The target was 50S ribosomal protein L25 from Cyanophyceae.

Target sequence: MSLSIECKKRPENVKGNALRREGLIPATLYGHNGTESMQLMVDQKETALMLREVTVDETVIDVNIPDLSWNGKAVVKEIQAHPWKRNLIHLSFCYVKPEA

Starting nanobody (VHH), numbered sequentially along the chain: QLQLQESGPGLVKPSETLSLTCTVSGGSININGGSWGWIRQPPGKGLEWIGHIYGAGDTDYNPSLENRVTISVDTSKNQFSLKLSSVTAADTAVYYCARIRYTLRGGRLDETIYRGQGTLVTVSS

Co-folded model of the target and the binder:
């Protein structure tokens, strides 16, 4: 049973706090093309629901990025949360190559 | 193994700027996904988060301090820093630099804090 999440490209020069006020969380996806990384944003409520089924470094999810015409598999590699409020601040996704 | 080391003056005069540096070894500061921050403990009191830097240079600061705090990172030196302006005796504390890492196991969020040994900063005339 595969989990999925839709991401959008993160706008340039927008602070993470501004995104979170709009119900979005900044995210990064890397490992898909050398040293490149994609700066993304994801819906906070959708992310919180998905993370209930996730084990960091293990659970493979489908990431869909329509504005970049990109789809791929990834694991959640790091989670950043507010130290005392515990709300989500940022996520890191690491690309998982398809099986040959 | 990740190690963090605070450095900076142990004595600061009132109204001046407290400036500390955290040097990271055993790992790199990853500005794309890392959360790197500062905590303090005033004498006889509990730990107080000052703030942290993460992602593409985003910062969140404790609201009680936010107008006086700047946290920045220098990835070329593998260091991050704290500046706290206009200090008073109330800013006397042991200051720790820290990295916080969260793991999820079936929806359970666990945190691990990597922090330095701390450095006492006294604000005194």

All structures and binding outcomes below were predicted by modelling, not measured.

## Candidate 1

The substitution was Gly33 to Phe in the binder's CDR1, where the glycine backbone hydrogen-bonded to target Gln80. Predicted binding was essentially unchanged, and the starting design remained the reference. The ring lay against target Tyr30 and Glu78, possibly just offsetting the lost hydrogen bond.

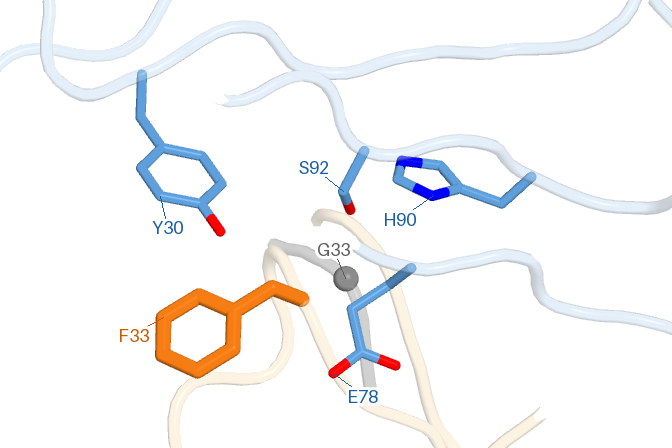
Gly33 to Phe, with the old residue in gray, the new in orange, and target Tyr30, Glu78, His90 and Ser92 in blue. These views use one predicted model apiece and draw its polar contacts as dashes; a bond that most other predictions lack is treated as absent in the text.

## Candidate 2

Ser35 to Tyr enlarged a CDR1 residue that rested against target Gln80. Predicted affinity stayed about level. The tyrosine packed along target residues 78 to 80 and hydrogen-bonded to Glu78, Gln80 and His90 there, but this richer network brought no evident benefit.

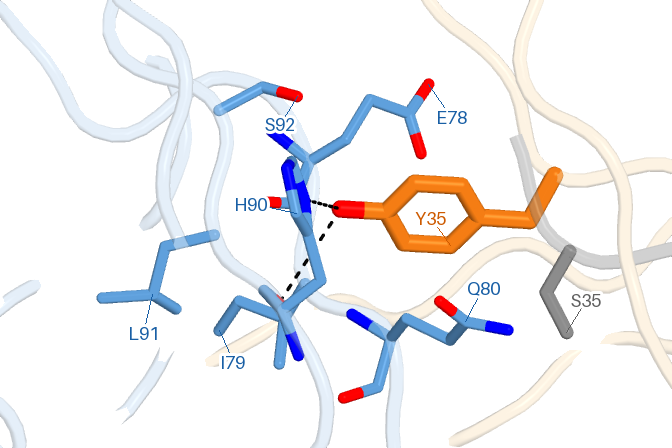
Ser35 to Tyr beside target Glu78, Ile79, Gln80 and His90.

## Candidate 3

Gly33 to Glu was combined with Arg99 to Ser in CDR3. The glycine backbone had bonded to target Gln80, and the arginine had formed a salt bridge with target Glu78. The pair was expected neither to help nor to hurt. The complex could not be modelled reliably, leaving the result unexplained.

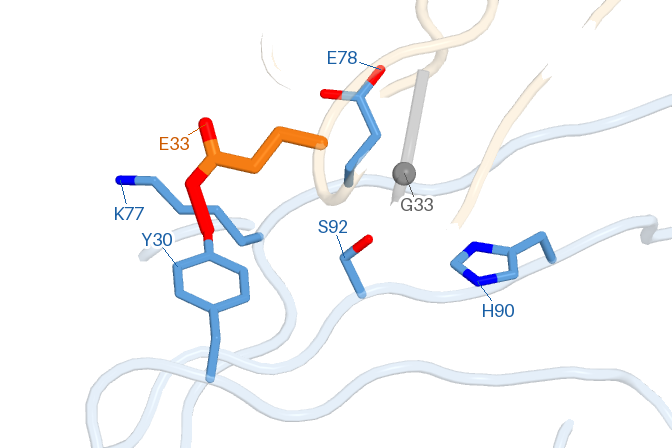
Gly33 to Glu near target Tyr30, Lys77 and Glu78.

## Candidate 4

Gly106 to Asp altered a CDR3 residue that grazed target Arg52, Val54 and Thr55. Little changed in predicted affinity. The new hydrogen bonds, to target Val54 and Thr55, came from the residue's backbone, suggesting that the carboxylate itself added little.

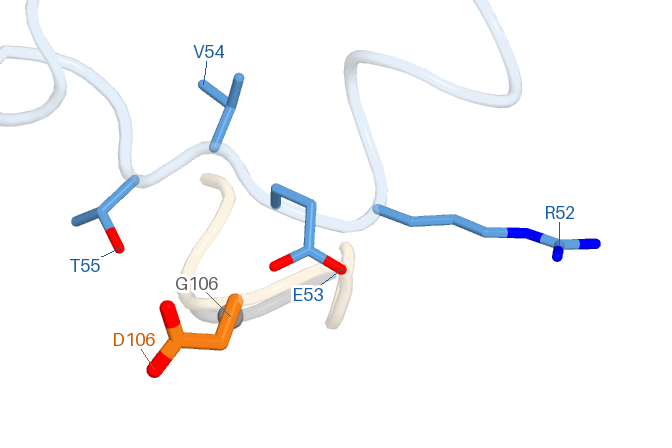
Gly106 to Asp alongside target Arg52, Val54 and Thr55.

## Candidate 5

Gly33 to Lys was paired with Tyr102 to Phe in CDR3. The glycine backbone had bonded to target Gln80, while the tyrosine covered target Ile79, Gln80 and Ala81 and hydrogen-bonded to the Ala81 backbone. Predicted binding was stronger, and this candidate became the reference.

Phe102 covered the same strand, suggesting that the hydroxyl was dispensable, and Lys33 only brushed target Glu78. Binder Arg101 replaced Arg99 as the salt-bridge partner of that glutamate, binder Gly106 and Gly107 gained backbone bonds to target Val54, and binder Asn32 left target Thr28. Neither substitution could be credited alone.

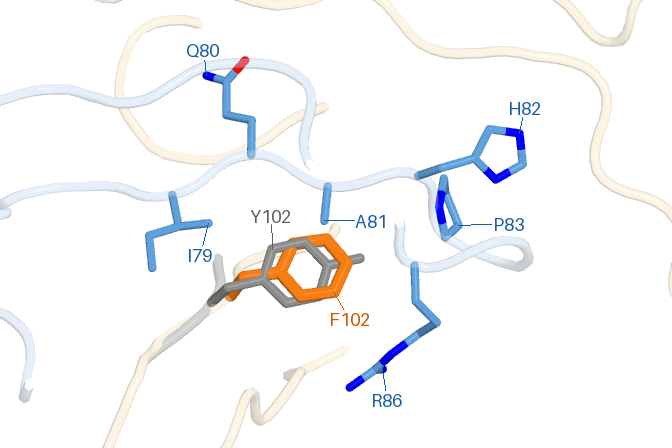
Tyr102 to Phe with target Ile79, Gln80, Ala81 and Pro83.

## Candidate 6

Phe102 to Met replaced the binder's ring over target Ile79, Gln80 and Ala81. Predicted affinity decreased. No dependable model of the complex emerged, although a flat aromatic ring, shared by Tyr and Phe, may suit this strand better than a flexible chain.

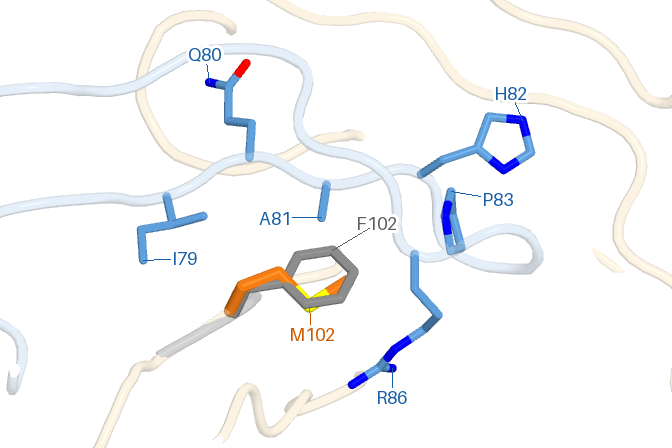
Phe102 to Met near target Ile79, Gln80 and Ala81.

## Candidate 7

Lys33 to Val removed a CDR1 charge in marginal contact with target Glu78. Predicted binding was comparable, and lysine was retained. Valine met target Tyr30 and Glu78, and salt bridges were gained elsewhere as CDR3 backbone bonds were lost. A positive charge at position 33 therefore appeared unnecessary.

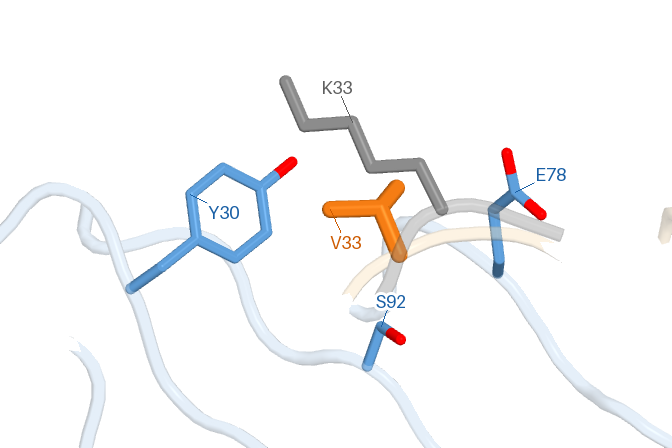
Lys33 to Val near target Tyr30 and Glu78, with the old binder superimposed on the new pose.

## Candidate 8

Ile31 to Leu changed a CDR1 residue with no persistent target contact. Predicted affinity was much higher, making this the new reference. The Leu31 backbone hydrogen-bonded to target Gln80, while binder Leu109 lost its packing against target Arg86. These contacts hardly explained so large a gain; moving the side-chain branch may have let the loop settle differently.

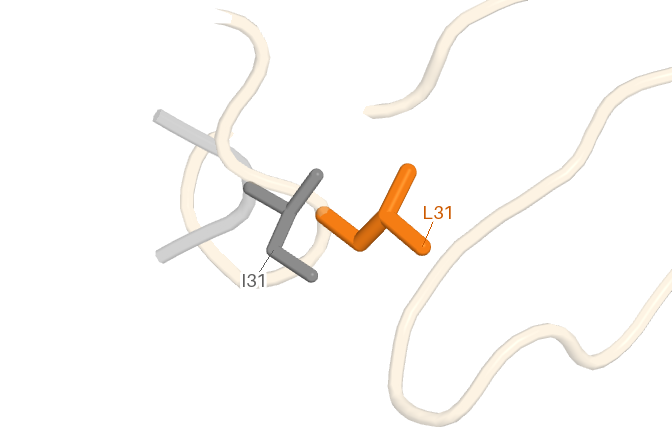
Ile31 to Leu, with no target residue close enough to show.

## Candidate 9

Asn32 to Thr and Lys33 to Leu were made together in CDR1. The asparagine had skimmed target Glu78 and Gln80, and the lysine now lay against that glutamate. The pair was expected to reduce affinity. Thr32 reached target Thr28 and Ser92, and Leu33 met target Tyr30 and Glu78, but these added contacts did not explain the decline.

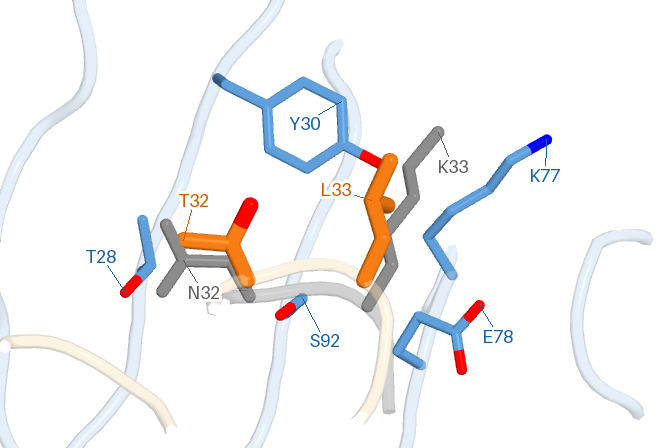
Asn32 to Thr and Lys33 to Leu near target Thr28, Tyr30 and Glu78, with the old binder overlaid on the new pose.

## Candidate 10

Gly106 to Arg accompanied Glu111 to Leu in CDR3. The glycine backbone had bonded to target Val54 and Thr55, and the glutamate had paired with target Arg86. Predicted binding was weaker. Arg106 preserved the backbone bonds, whereas Leu111 could not form the salt bridge, a plausible source of the loss.

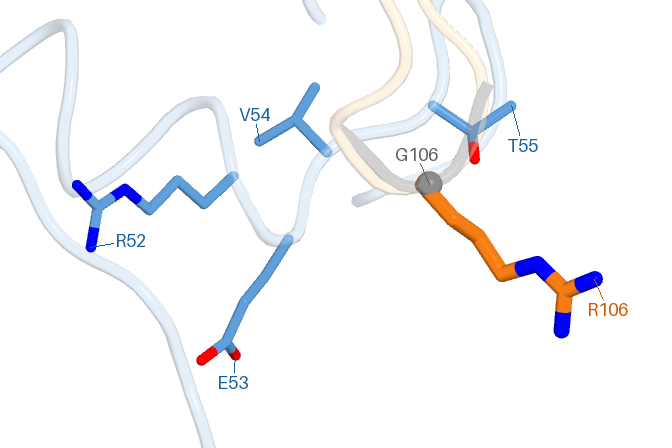
Gly106 to Arg beside target Arg52, Val54 and Thr55.

## Candidate 11

Asp60 to Glu lengthened a CDR2 side chain that rested on target His82. The substitution was expected to hurt binding. Glutamate instead formed a salt bridge with target Arg20, which perhaps failed to repay the cost of ordering and desolvating a longer charged chain.

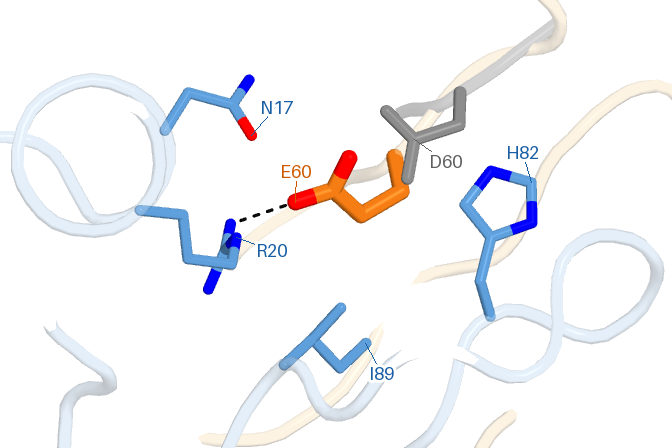
Asp60 to Glu among target Arg20, His82 and Ile89.

## Candidate 12

Asn32 to Leu replaced a polar CDR1 residue at the fringe of target Glu78 and Gln80. Predicted affinity was lower. Leucine made the same faint contacts, which offered no explanation.

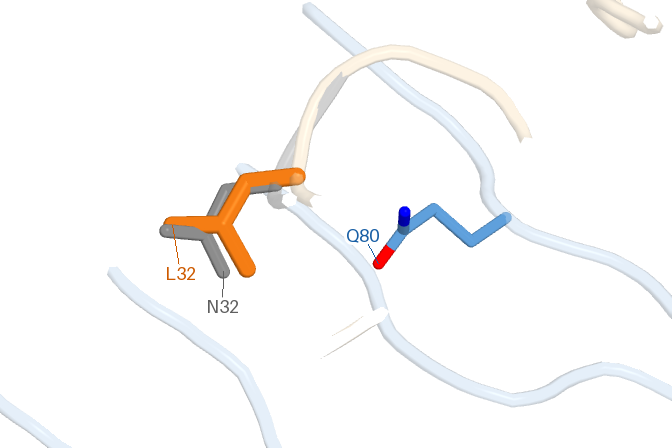
Asn32 to Leu near target Gln80.

## Candidate 13

Glu111 to Leu, this time alone, removed the binder's charged partner for target Arg86. Predicted affinity decreased. Leucine packed against target Pro83 and Arg86, while CDR1 backbone bonds to target Gln80 disappeared. Together with candidate 10, this suggested that nonpolar contact could not replace the salt bridge.

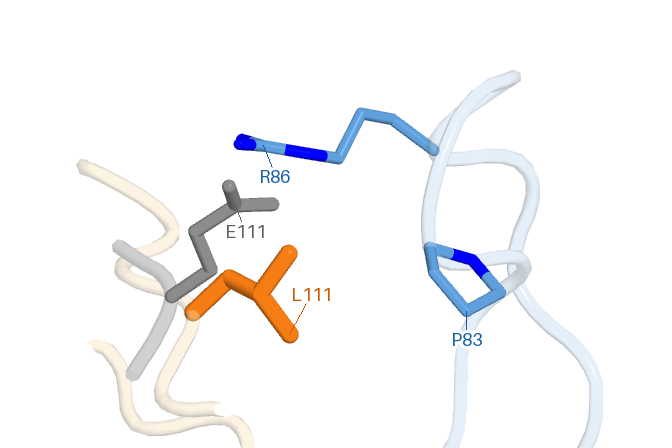
Glu111 to Leu beside target Pro83 and Arg86.

## Candidate 14

Gly106 to Ile was combined with Leu109 to Gly in CDR3. The original glycine had bonded to target Val54 and Thr55, and the leucine had lightly touched target Ile79, Ala81 and Arg86. Predicted binding was far weaker. The binder could not be placed with confidence; shifting bulk and flexibility may have distorted the loop, but the two effects were inseparable.

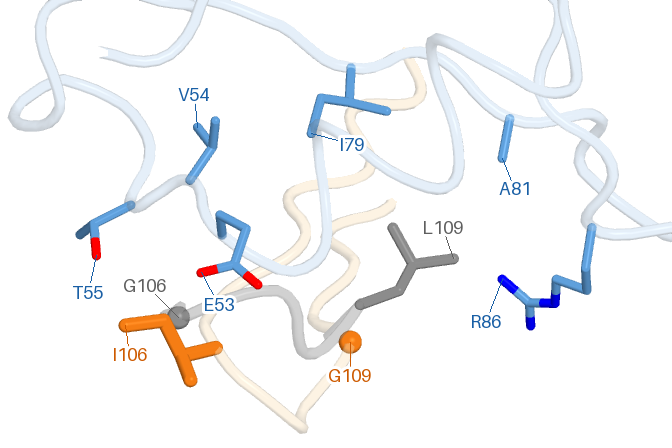
Gly106 to Ile and Leu109 to Gly with target Val54, Thr55, Ile79 and Arg86.

## Candidate 15

Ile100 to Phe enlarged a CDR3 residue that just reached target Pro83. This was expected to reduce affinity. The ring settled on that proline, but binder His52 lost contact with it and binder Asp60 left target His82, so the added bulk may have displaced useful neighbours.

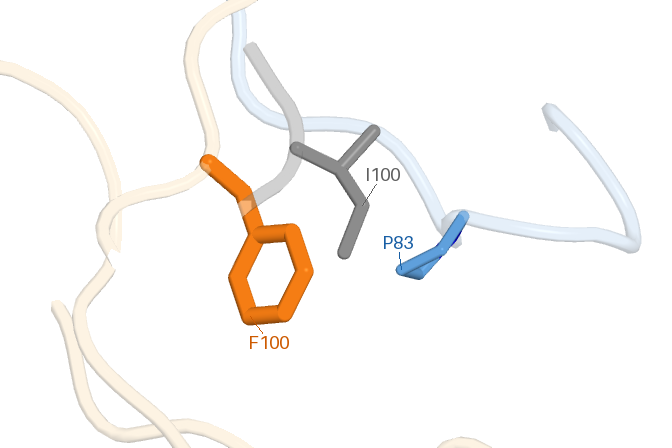
Ile100 to Phe next to target Pro83.

## Candidate 16

Lys33 to Phe was paired with Tyr61 to Phe in CDR2. The lysine had lain against target Glu78, and the tyrosine had grazed target Trp84. Predicted affinity decreased sharply. Phe33 contacted target Tyr30 and Glu78, and Phe61 remained peripheral, which did not account for the drop. Phe33 had been neutral in candidate 1, but in a different background, so neither substitution could be singled out.

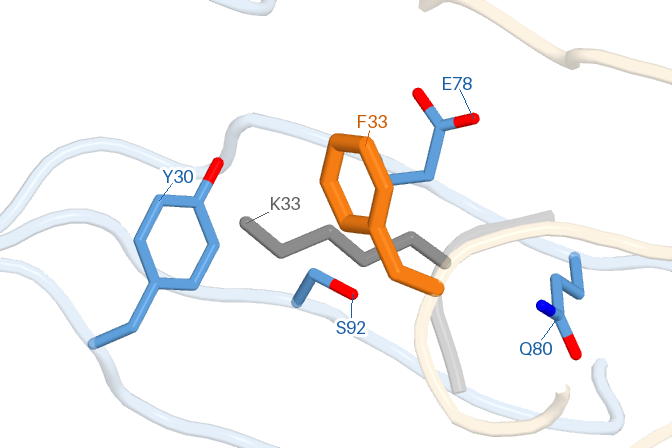
Lys33 to Phe near target Tyr30 and Glu78, with the old binder aligned to the new pose.

## Candidate 17

Asp60 to Tyr put an aromatic ring at the CDR2 position touching target His82. Predicted affinity increased, and the candidate became the reference. Tyr60 packed against target Arg20 and Ile89, and binder framework residues Ile39 and Leu47 gained contact with target Trp84. At target Gln80, a hydrogen bond from binder Ser35 replaced those from the Leu31 and Gly34 backbones. A broad ring probably suited the nonpolar isoleucine and the flat arginine head better than either acid did.

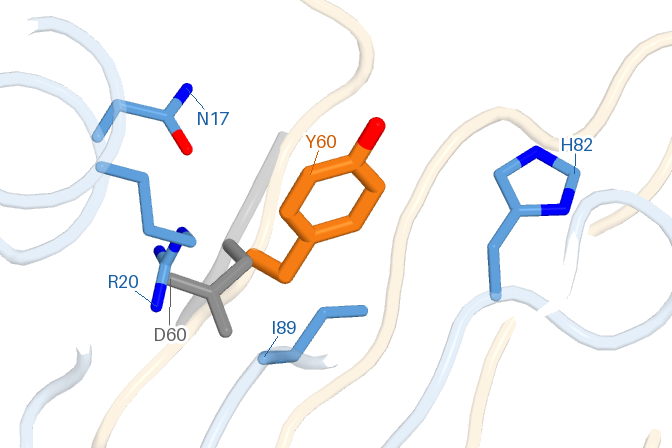
Asp60 to Tyr among target Arg20, His82 and Ile89, with the old binder superimposed on the new pose.

## Candidate 18

Asn32 to Leu was made in the new reference, where the asparagine only skimmed target Glu78. Predicted binding was about the same, and asparagine was kept. Leucine remained marginal, while binder Tyr60 gained contact with target His82. The contrast with candidate 12 suggested that the effect depended on the surrounding design.

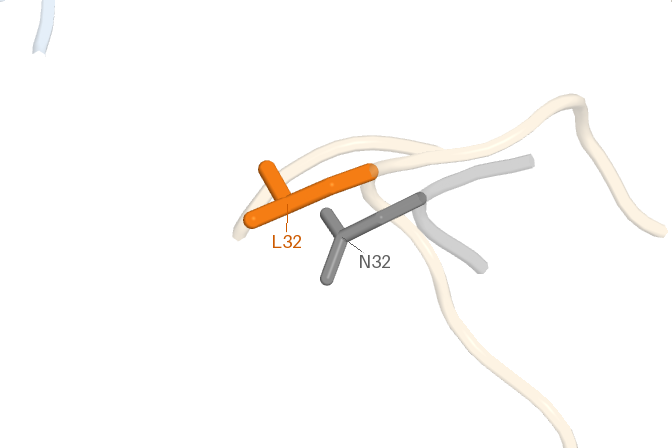
Asn32 to Leu, with no target residue within drawing range.

## Candidate 19

Ala56 to Val enlarged a CDR2 residue that lacked a stable target contact. Predicted affinity held steady, and the reference stood. Binder Thr59 gained a backbone bond to target Arg20 and binder Tyr60 met target His82, but valine itself stayed unengaged, which probably limited its effect.

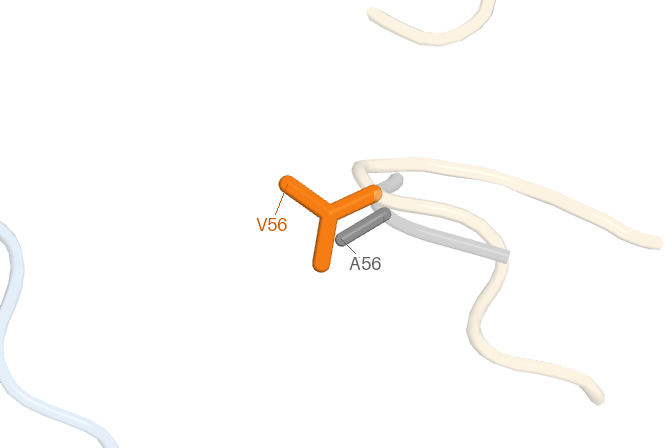
Ala56 to Val, with no target residue near enough to appear.

## What the predictions favored

Candidate 17 was the best design, carrying Ile31 to Leu, Gly33 to Lys, Asp60 to Tyr and Tyr102 to Phe. Its predicted binding was far stronger than that of the starting nanobody, and its interface was modelled with moderate confidence.

Final sequence: QLQLQESGPGLVKPSETLSLTCTVSGGSINLNKGSWGWIRQPPGKGLEWIGHIYGAGDTYYNPSLENRVTISVDTSKNQFSLKLSSVTAADTAVYYCARIRFTLRGGRLDETIYRGQGTLVTVSS

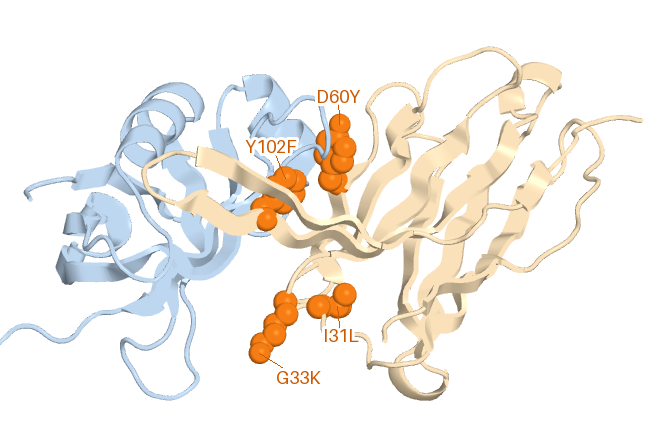
The final complex, with the target in pale blue, the binder in pale orange and the substituted side chains as orange spheres.

The predictions favored a CDR3 with an aromatic residue at 102 over target Ile79 to Ala81, and Leu104 against target Leu51, Val54 and Ile79. Binder Gly106 and Gly107 supplied backbone bonds to target Val54, while Arg101 and Glu111 complemented the charges of target Glu78 and Arg86, respectively.

Elsewhere on the binder, they favored Leu over Ile at 31, possibly for loop shape, and Tyr over an acid at 60, facing target Arg20 and Ile89. The hydrophobic framework residues Ile39, Leu47 and Trp49 met target Trp84, and binder Asp58 and Glu66 paired with target Arg10 and Arg21. Like positions 101, 104 and 107, those five were never varied, so their importance was inferred from contacts alone.

The predictions disfavored exchanging the binder's ring at 102 for Met or its charge at 111 for Leu, lengthening the acid at 60, enlarging 100 to Phe, and combining Ile106 with Gly109. Hydrophobic residues at 33 and Tyr at 35 added contacts without raising predicted affinity.